Designing an antibody Fv against a Hymenobacter DUF3858 protein

The target is a DUF3858 domain-containing protein from an unclassified Hymenobacter, possibly a single domain of it. The site consists mainly of strands and their connecting loops, with a helix along one side. All structures here are modeled, and every effect on binding is an estimate that no experiment has tested.

Target: MDFGALTDEVNQVTLTLPAGYVVEEMPKPIVVELPDNGGRFLYSISPGENSLQIISRLNLRKAVYSAEEYAALRDFYSRLMAKQAEQIVLKKKS

Starting design: VH: QVQLQQWGAGLLKPSETLSLTCAVYGGSFSGSYLSWIRQPPGKGLEWIGEITPSGNTNYNPSLKSRVTISVDTSKNQFSLKLSSVTAADTAVYYCARAQVPPDGDYSVNWGQGTLVTVSS VL: DVVMTQSPLSLPVTPGEPASISCRSSQSLLRSIRMYTLDWYLQKPGQSPQLLIYLIEKRASGVPDRFSGSGSGTDFTLKISRVEAEDVGVYYCMQETQGLITFGQGTKVEIK

Modelled complex:
Amino acid sequence: MDFGALTDEVNQVTLTLPAGYVVEEMPKPIVVELPDNGGRFLYSISPGENSLQIISRLNLRKAVYSAEEYAALRDFYSRLMAKQAEQIVLKKKS
Amino acid sequence: QVQLQQWGAGLLKPSETLSLTCAVYGGSFSGSYLSWIRQPPGKGLEWIGEITPSGNTNYNPSLKSRVTISVDTSKNQFSLKLSSVTAADTAVYYCARAQVPPDGDYSVNWGQGTLVTVSS
Amino acid sequence: DVVMTQSPLSLPVTPGEPASISCRSSQSLLRSIRMYTLDWYLQKPGQSPQLLIYLIEKRASGVPDRFSGSGSGTDFTLKISRVEAEDVGVYYCMQETQGLITFGQGTKVEIK
């Protein structure tokens, strides 16, 4: 797989919480890393007043990945997709 | 200004059960990871375990058979029990809370520490 | 279990000089992905530990920008670009993998 260049992308998404709700559980900040220093994905959630900021950074350290690296690369993106789709647990106030 | 205050007996005899409690003030339990860490005198930090407000636990494998961590969400408190203590369990015990504050990044607040001495 | 090994264990410094502390994971290179965290703590004399760096490279709130973290795989580094007298204490790296946390043995930074 050929990306043409090294990837370093930062994304920040702000989500507004429903009125009367607070966060009950959320995932810890986490690193997901390809073998052989091939790349990584940093993920964290920062709650604000009635909001959440979801911050992620994707680094791909190779422009080209071999066929032998395909299974790890597929699993890496599967984990990214699952993490970004993960639901945050909310609890009604009082 | 989140603060953690901890308490419990600081002097134990071998075979007794260590019991400490930590209260969280100035912030909610929601979205927290609640931990116990210890530090033998003059030595480094050793993680004991953690609990979430929903009751999910993870324990240090070397201590797991003797450790129970529990949470009381109505009081914003969590506790540590360590059974069958020996002199090797002498340490300063810390509680800690990891959370992302409303207007900031991931943060971890620590209690003041409780020296627990196990003597004959 | 994952063992975190710090180097050096003792680091005498002169204020204004840079300092560097390394942390190495015993976890070998794998052919599969890894999911972990890597943080740095400072314990000043007589105090509880405080978080400096999380997610390898992110400074905790209130931490001066002279502190920076880097690394990947098994090798991680904390750098202080210009040491100040208030930076003395014991520095610990910490990792979490699969819900299990381990600390490095600590690096004592002191004024020489």

Numbering runs sequentially along each chain. Binder residues are marked VH or VL, and unmarked residues belong to the target. Each variant is built on and compared with the best design so far, and its mutations are dropped unless the answer says they are kept.

1. Q: Do VH Y106F, VL L55R and VL E57R tend to improve or spoil binding? A: They are predicted to spoil it badly. Originally VH Y106 rests on P29, VL L55 on P29, I30 and L42, and VL E57 forms salt bridges with R40 and R57. The variant has no reliable pose, but placing positive charges by a hydrophobic patch and opposite two arginines is a plausible cause.

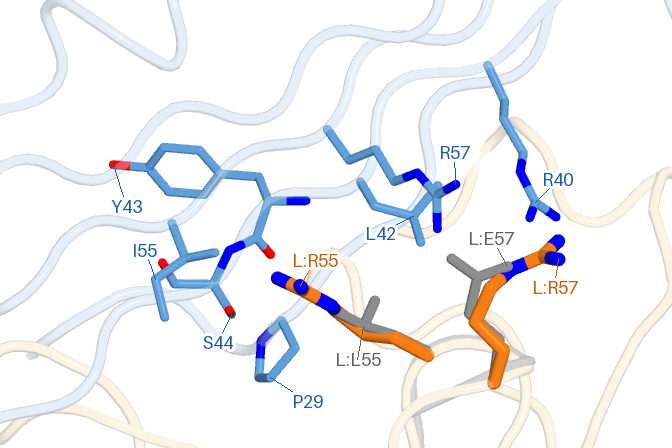
VL L55R and VL E57R on the earlier pose near P29, R40, L42 and R57, with old side chains gray, new ones orange and target residues blue. Only one of the repeated predictions is pictured each time, with dashes for its possible hydrogen bonds; the text follows the consensus of the predictions, so the two can differ.

2. Q: Gain, loss or no change from VL R34H and VL I56M? A: A large predicted loss. VL R34 in CDR-L1 holds E33 through both a backbone hydrogen bond and a salt bridge, while VL I56 lies against V31. The new pose is uncertain, though a shorter, mostly neutral histidine is unlikely to preserve that salt bridge.

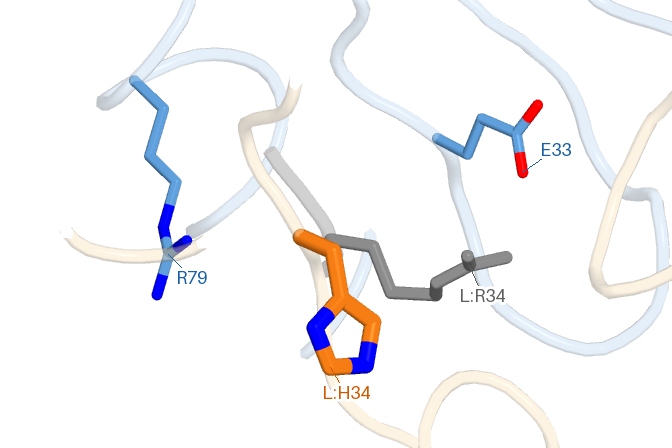
VL R34H with E33 and R79.

3. Q: Does the binder bind better with VL R31Y and VL Y36N? A: No, it is predicted to bind worse. VL R31 only grazes P35 and A72, but VL Y36 hydrogen-bonds to the V31 backbone and to E33, and packs against both. Asparagine lacks the ring and the reach, a possible explanation that the unsettled model cannot confirm.

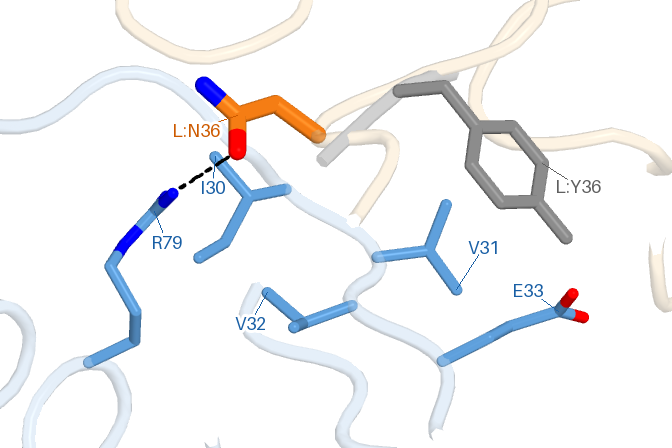
VL Y36N with V31, E33 and their neighbors.

4. Q: How would binding shift with VH P101A and VL Y36W? A: It is expected to weaken. VH P101 in CDR-H3 just brushes P47, though its ring may stiffen the loop. Tryptophan keeps VL position 36 aromatic but is bulkier and lacks the hydroxyl suited to E33. No dependable pose emerges to separate these effects.

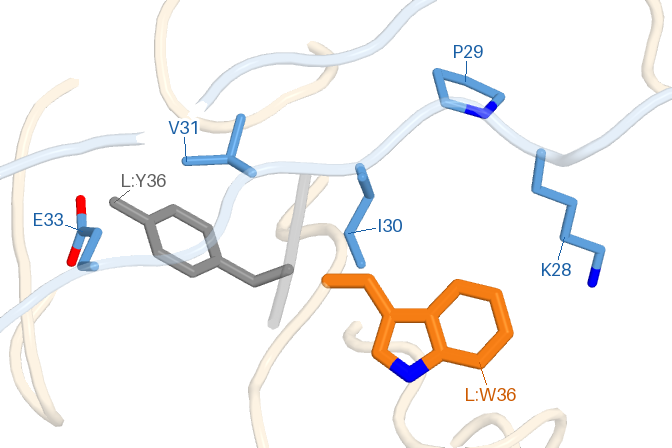
VL Y36W with P29, V31 and E33.

5. Q: Do VH S30K, VH Y106F and VL I56L help or harm binding? A: Neither, by prediction. VH K30 trades a hydrogen bond to the V23 backbone for a salt bridge with E24. VH F106 still covers P29 and adds K28, suggesting its hydroxyl is dispensable, and VL L56 extends from V31 to R40 and L42. Lost hydrogen bonds from VH Y33 to M26 and VH S54 to E25 may offset these gains.

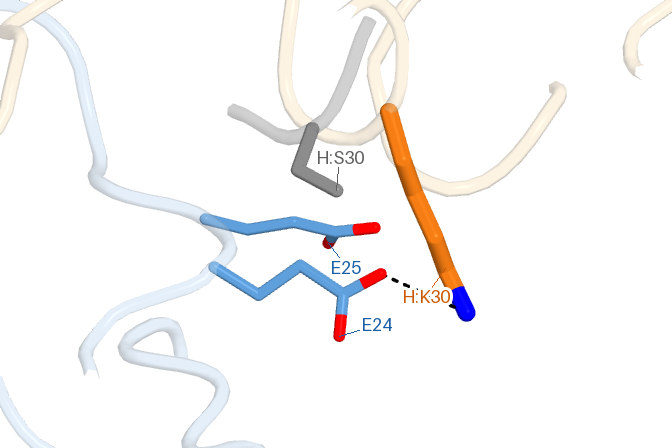
VH S30K with E24 and E25, the old binder laid onto the new pose.

6. Q: Gain, loss or no change from VH S30K, VH E50M and VL L55F? A: Essentially no predicted change. VH K30 again pairs with E24, while VH M50 gives up a salt bridge with K28. The broader VL F55 keeps P29 and I30 and exchanges L42 for V31, Y43 and S44. Hydrogen bonds from VH to E24, M26 and E25 disappear, so gains and losses may cancel.

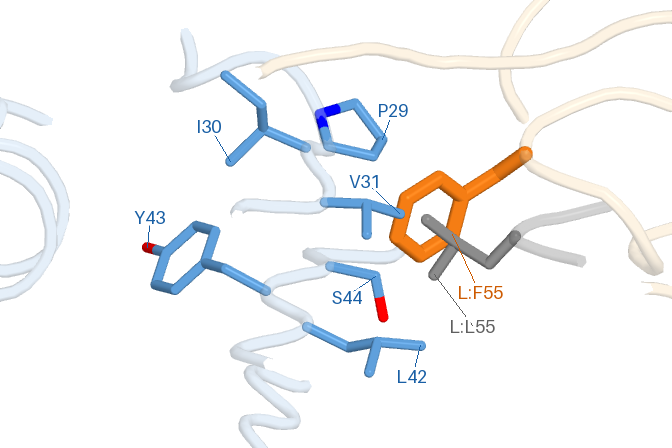
VL L55F with P29, I30, V31, L42, Y43 and S44.

7. Q: Is binding better with VH G104D, VL S32M and VL Y36I? A: No, it is computed to be far worse. VH G104 sits lightly by S46 and P47, and VL S32 by P35, so larger side chains might crowd these loops. Isoleucine also cannot replace the side-chain hydrogen bond from VL Y36 to E33. Without a trustworthy pose, the cause stays open.

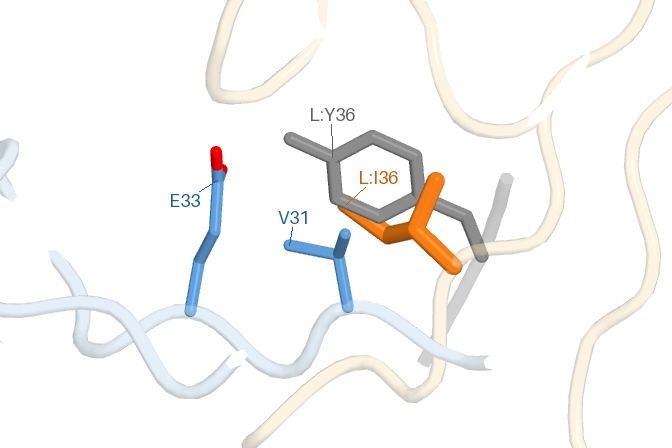
VL Y36I with V31 and E33.

8. Q: What would VH Y33I, VH P102L and VL Y54D do to binding? A: It is predicted to stay about level. VH I33 keeps touching K28 but loses the hydrogen bond to M26, VH L102 loses a backbone bond to G48, and framework residue VL D54 no longer packs on P29. The contacts do not explain why these losses cost so little.

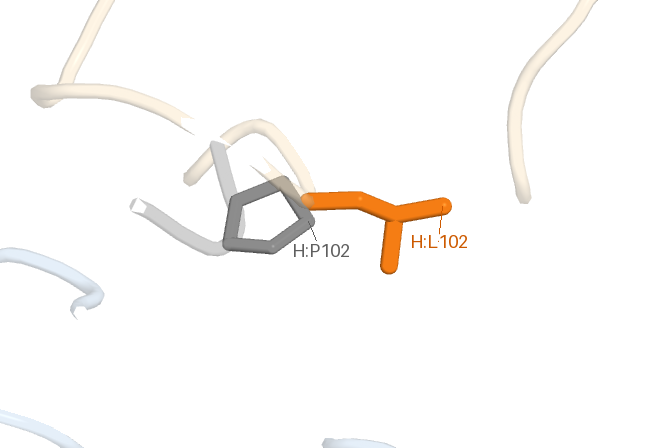
Close-up of VH P102L, the old binder laid onto the new pose.

9. Q: Do VL S32G, VL Y36W and VL E57W tend to improve or spoil binding? A: The prediction is that they spoil it severely. Glycine may loosen CDR-L1 near P35, while the tryptophans remove the hydroxyl that suits E33 and the acid that pairs with R40 and R57. These are inferences from the old contacts, since the variant cannot be placed with confidence.

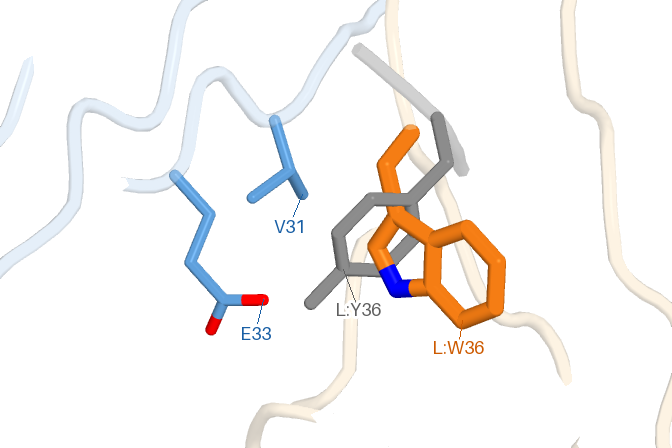
VL Y36W on the earlier pose, with V31 and E33.

10. Q: Gain, loss or no change from VH Y106L and VL I33G? A: A large computed loss. VH Y106 lays a flat ring on P29, which leucine may imitate poorly. VL I33 packs against the helix at D75, F76 and R79, where glycine has no side chain to offer. The resulting pose is unclear.

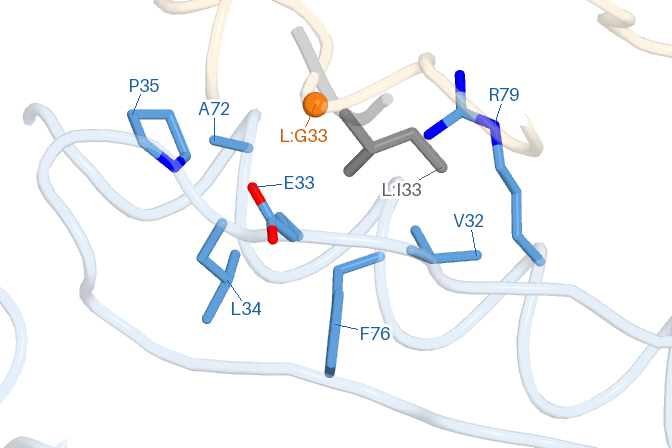
VL I33G with P35, F76, R79 and their neighbors.

11. Q: Does the binder bind better with VH S32A, VH N56R and VH V100T? A: Yes, far better by prediction, and all three are kept. In CDR-H2, VH N56 only skims E25, whereas the long, positive VH R56 forms a salt bridge with it. VH position 32 has no steady contact either way, and the more polar VH T100 retains P47 but lets go of M26, I45 and S46. The salt bridge is the most obvious explanation, though its share is not isolated.

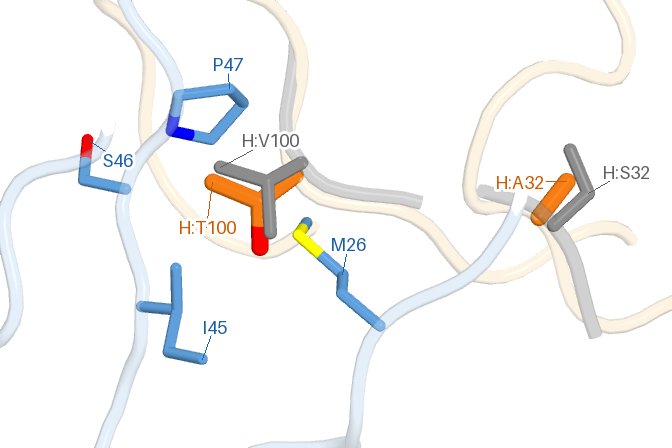
VH V100T and VH S32A with M26, I45, S46 and P47.

12. Q: How would binding shift with VH S54R and VL T37S? A: It is expected to strengthen, and both are kept. VH S54 offers E25 a hydrogen bond, while VH R54 offers a salt bridge and lays its long side chain against E24 and V89. VL position 37 stays marginal to P29, so the arginine on this acidic strand seems the likelier contributor.

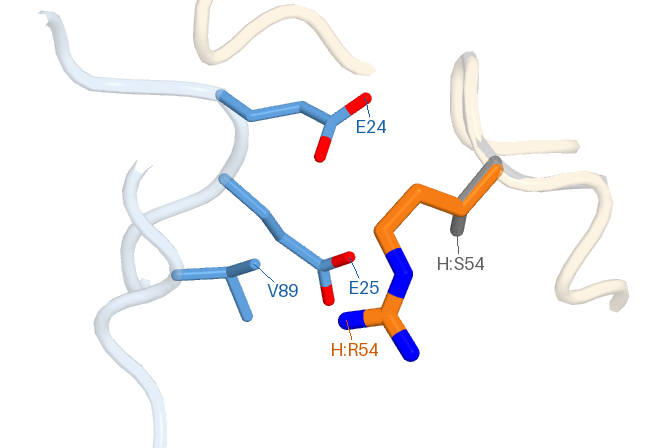
VH S54R with E24, E25 and V89.

13. Q: Do VH P102E, VH D103N and VL R31K help or harm binding? A: They seem to do neither in the model. VH P102 by now only grazes P47, while VH E102 reaches G48 and hydrogen-bonds to the E49 backbone, to no evident benefit. VH N103 preserves a backbone bond with P47, which needs no particular side chain, and VL K31 remains peripheral to P35 and D36.

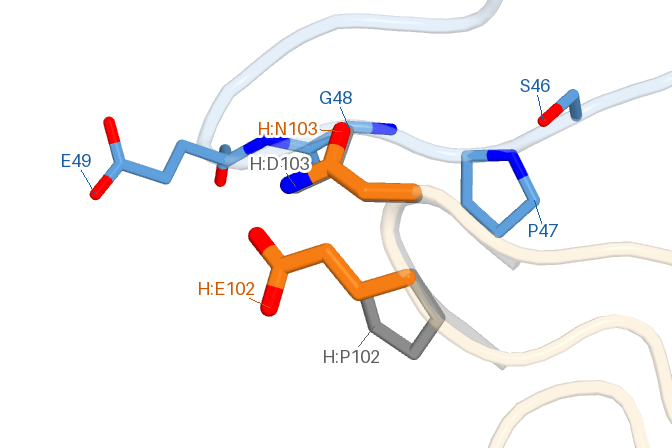
VH D103N and VH P102E with S46, P47, G48 and E49.

14. Q: Gain, loss or no change from VL R31I, VL S32N and VL Y36W? A: A heavy predicted loss. VL W36 keeps the backbone bond to V31 but loses the packing there and the hydrogen bond to E33. VL I31 and VL N32 lose their light touch on P35, and the backbone bond from VL L30 to D36 breaks. CDR-L1 appears to sit differently, perhaps at a cost.

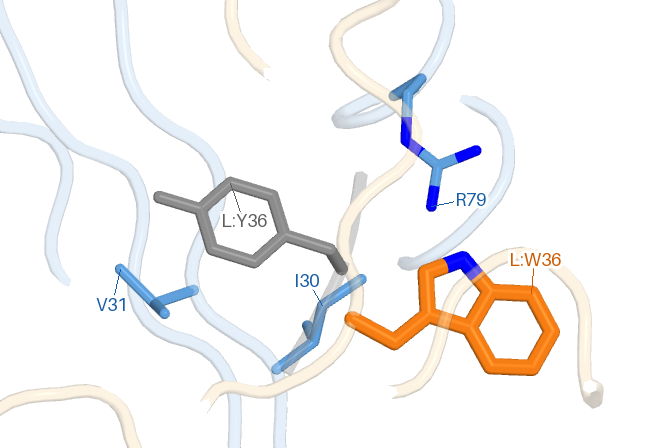
VL Y36W with I30, V31 and R79, the old binder laid onto the new pose.

15. Q: Is binding better with VH G31Y, VL Y36M and VL E96W? A: No, it is modeled as much worse. VH Y31 keeps its backbone bond to E24 and adds packing on V23, E25, M26 and P47. However, VL M36 retains only the backbone bond to V31, and VL W96 in CDR-L3 touches K28 and I30 but forfeits the salt bridge with K28. Extra bulk apparently cannot repay the lost polar contacts.

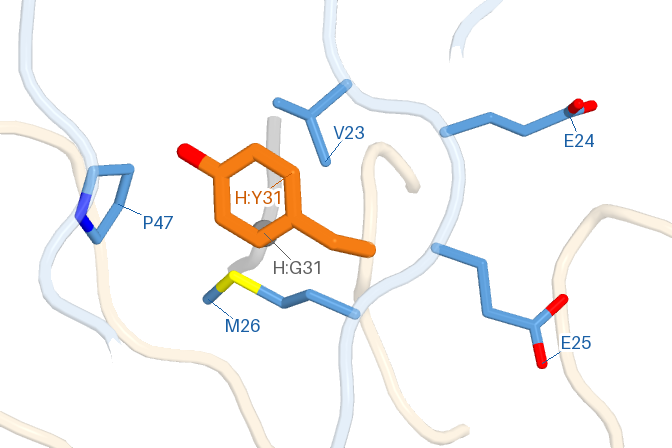
VH G31Y with V23, E24, E25, M26 and P47.

16. Q: What would VH Y33F and VL R34S do to binding? A: They are predicted to weaken it. VH F33 stays on K28 but has no hydroxyl for the M26 backbone. VL S34 loses both links to E33, and VL G73 lets go of E33 too. Since variant 8 tolerates losing the M26 bond, the damage around E33 is the stronger suspect.

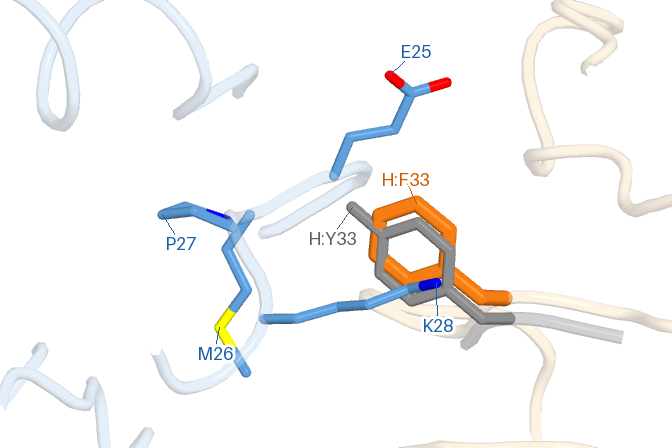
VH Y33F with E25, M26, P27 and K28.

17. Q: Do VH R54G, VH D103E and VH Y106I tend to improve or spoil binding? A: They are expected to spoil it greatly. VH G54 surrenders E24, V89 and the salt bridge with E25, and the neighboring VH R56 loses its salt bridge as well. VH E103 drops the backbone bond to P47, and VH I106 leaves P29. Any of these losses could contribute.

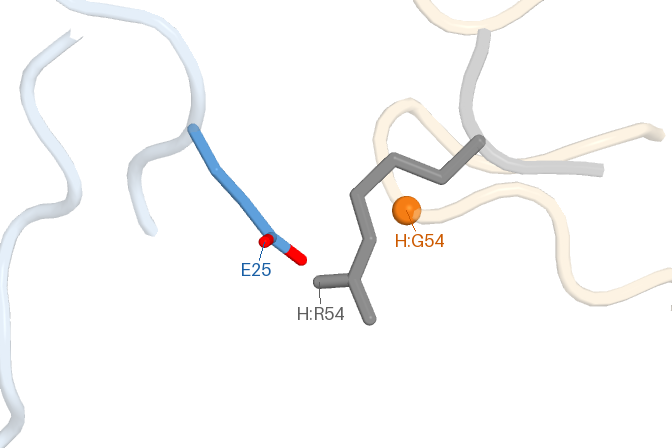
VH R54G with E25, the old binder laid onto the new pose.

18. Q: Gain, loss or no change from VH R56P, VL S32I and VL Y36V? A: A large predicted loss. Proline cannot pair with E25 as VH R56 does, and valine cannot hydrogen-bond to E33 as VL Y36 does. Isoleucine adds bulk where VL S32 just brushes E33 and P35. No convincing pose is found, so the blame cannot be divided.

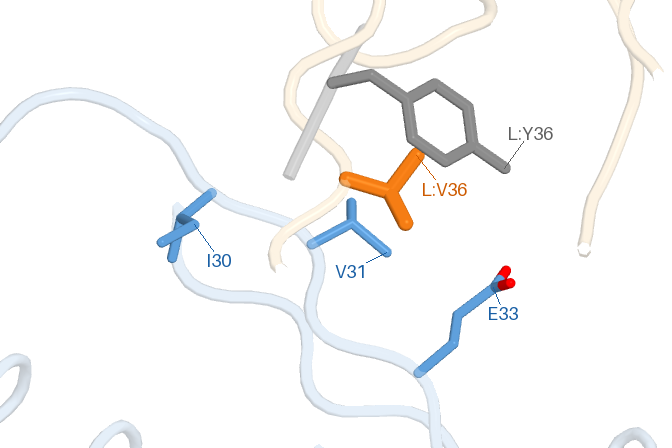
VL Y36V with I30, V31 and E33.

The best design overall is variant 12, carrying VH S32A, VH S54R, VH N56R, VH V100T and VL T37S. Its interface is confidently modeled, and it is predicted to bind far better than the start.

Final design: VH: QVQLQQWGAGLLKPSETLSLTCAVYGGSFSGAYLSWIRQPPGKGLEWIGEITPRGRTNYNPSLKSRVTISVDTSKNQFSLKLSSVTAADTAVYYCARAQTPPDGDYSVNWGQGTLVTVSS VL: DVVMTQSPLSLPVTPGEPASISCRSSQSLLRSIRMYSLDWYLQKPGQSPQLLIYLIEKRASGVPDRFSGSGSGTDFTLKISRVEAEDVGVYYCMQETQGLITFGQGTKVEIK

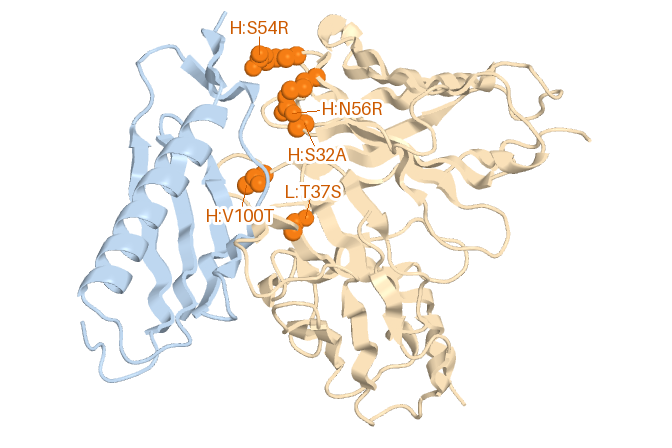
The final complex, with the target pale blue, the binder pale orange and side chains that differ from the start as orange spheres.

The predictions favor long, positive side chains facing E25, with arginine at VH positions 54 and 56. They also favor keeping VL R34 and VL Y36 against V31 and E33. Every variant replacing either fares worse, even with tryptophan for the tyrosine, although each carries other mutations too. VL E57 suits the basic R40 and R57, and VL E96 suits K28.

Between the charged pairs, the models prefer an aromatic ring at VH position 106 over P29, a hydrophobic residue at VL position 55 by P29 and I30, and VL I33 against P35 and F76. They argue against reversing the charge opposite R40 and R57, shrinking these packing residues, or trading the polar contacts at E25 and E33 for bulk elsewhere.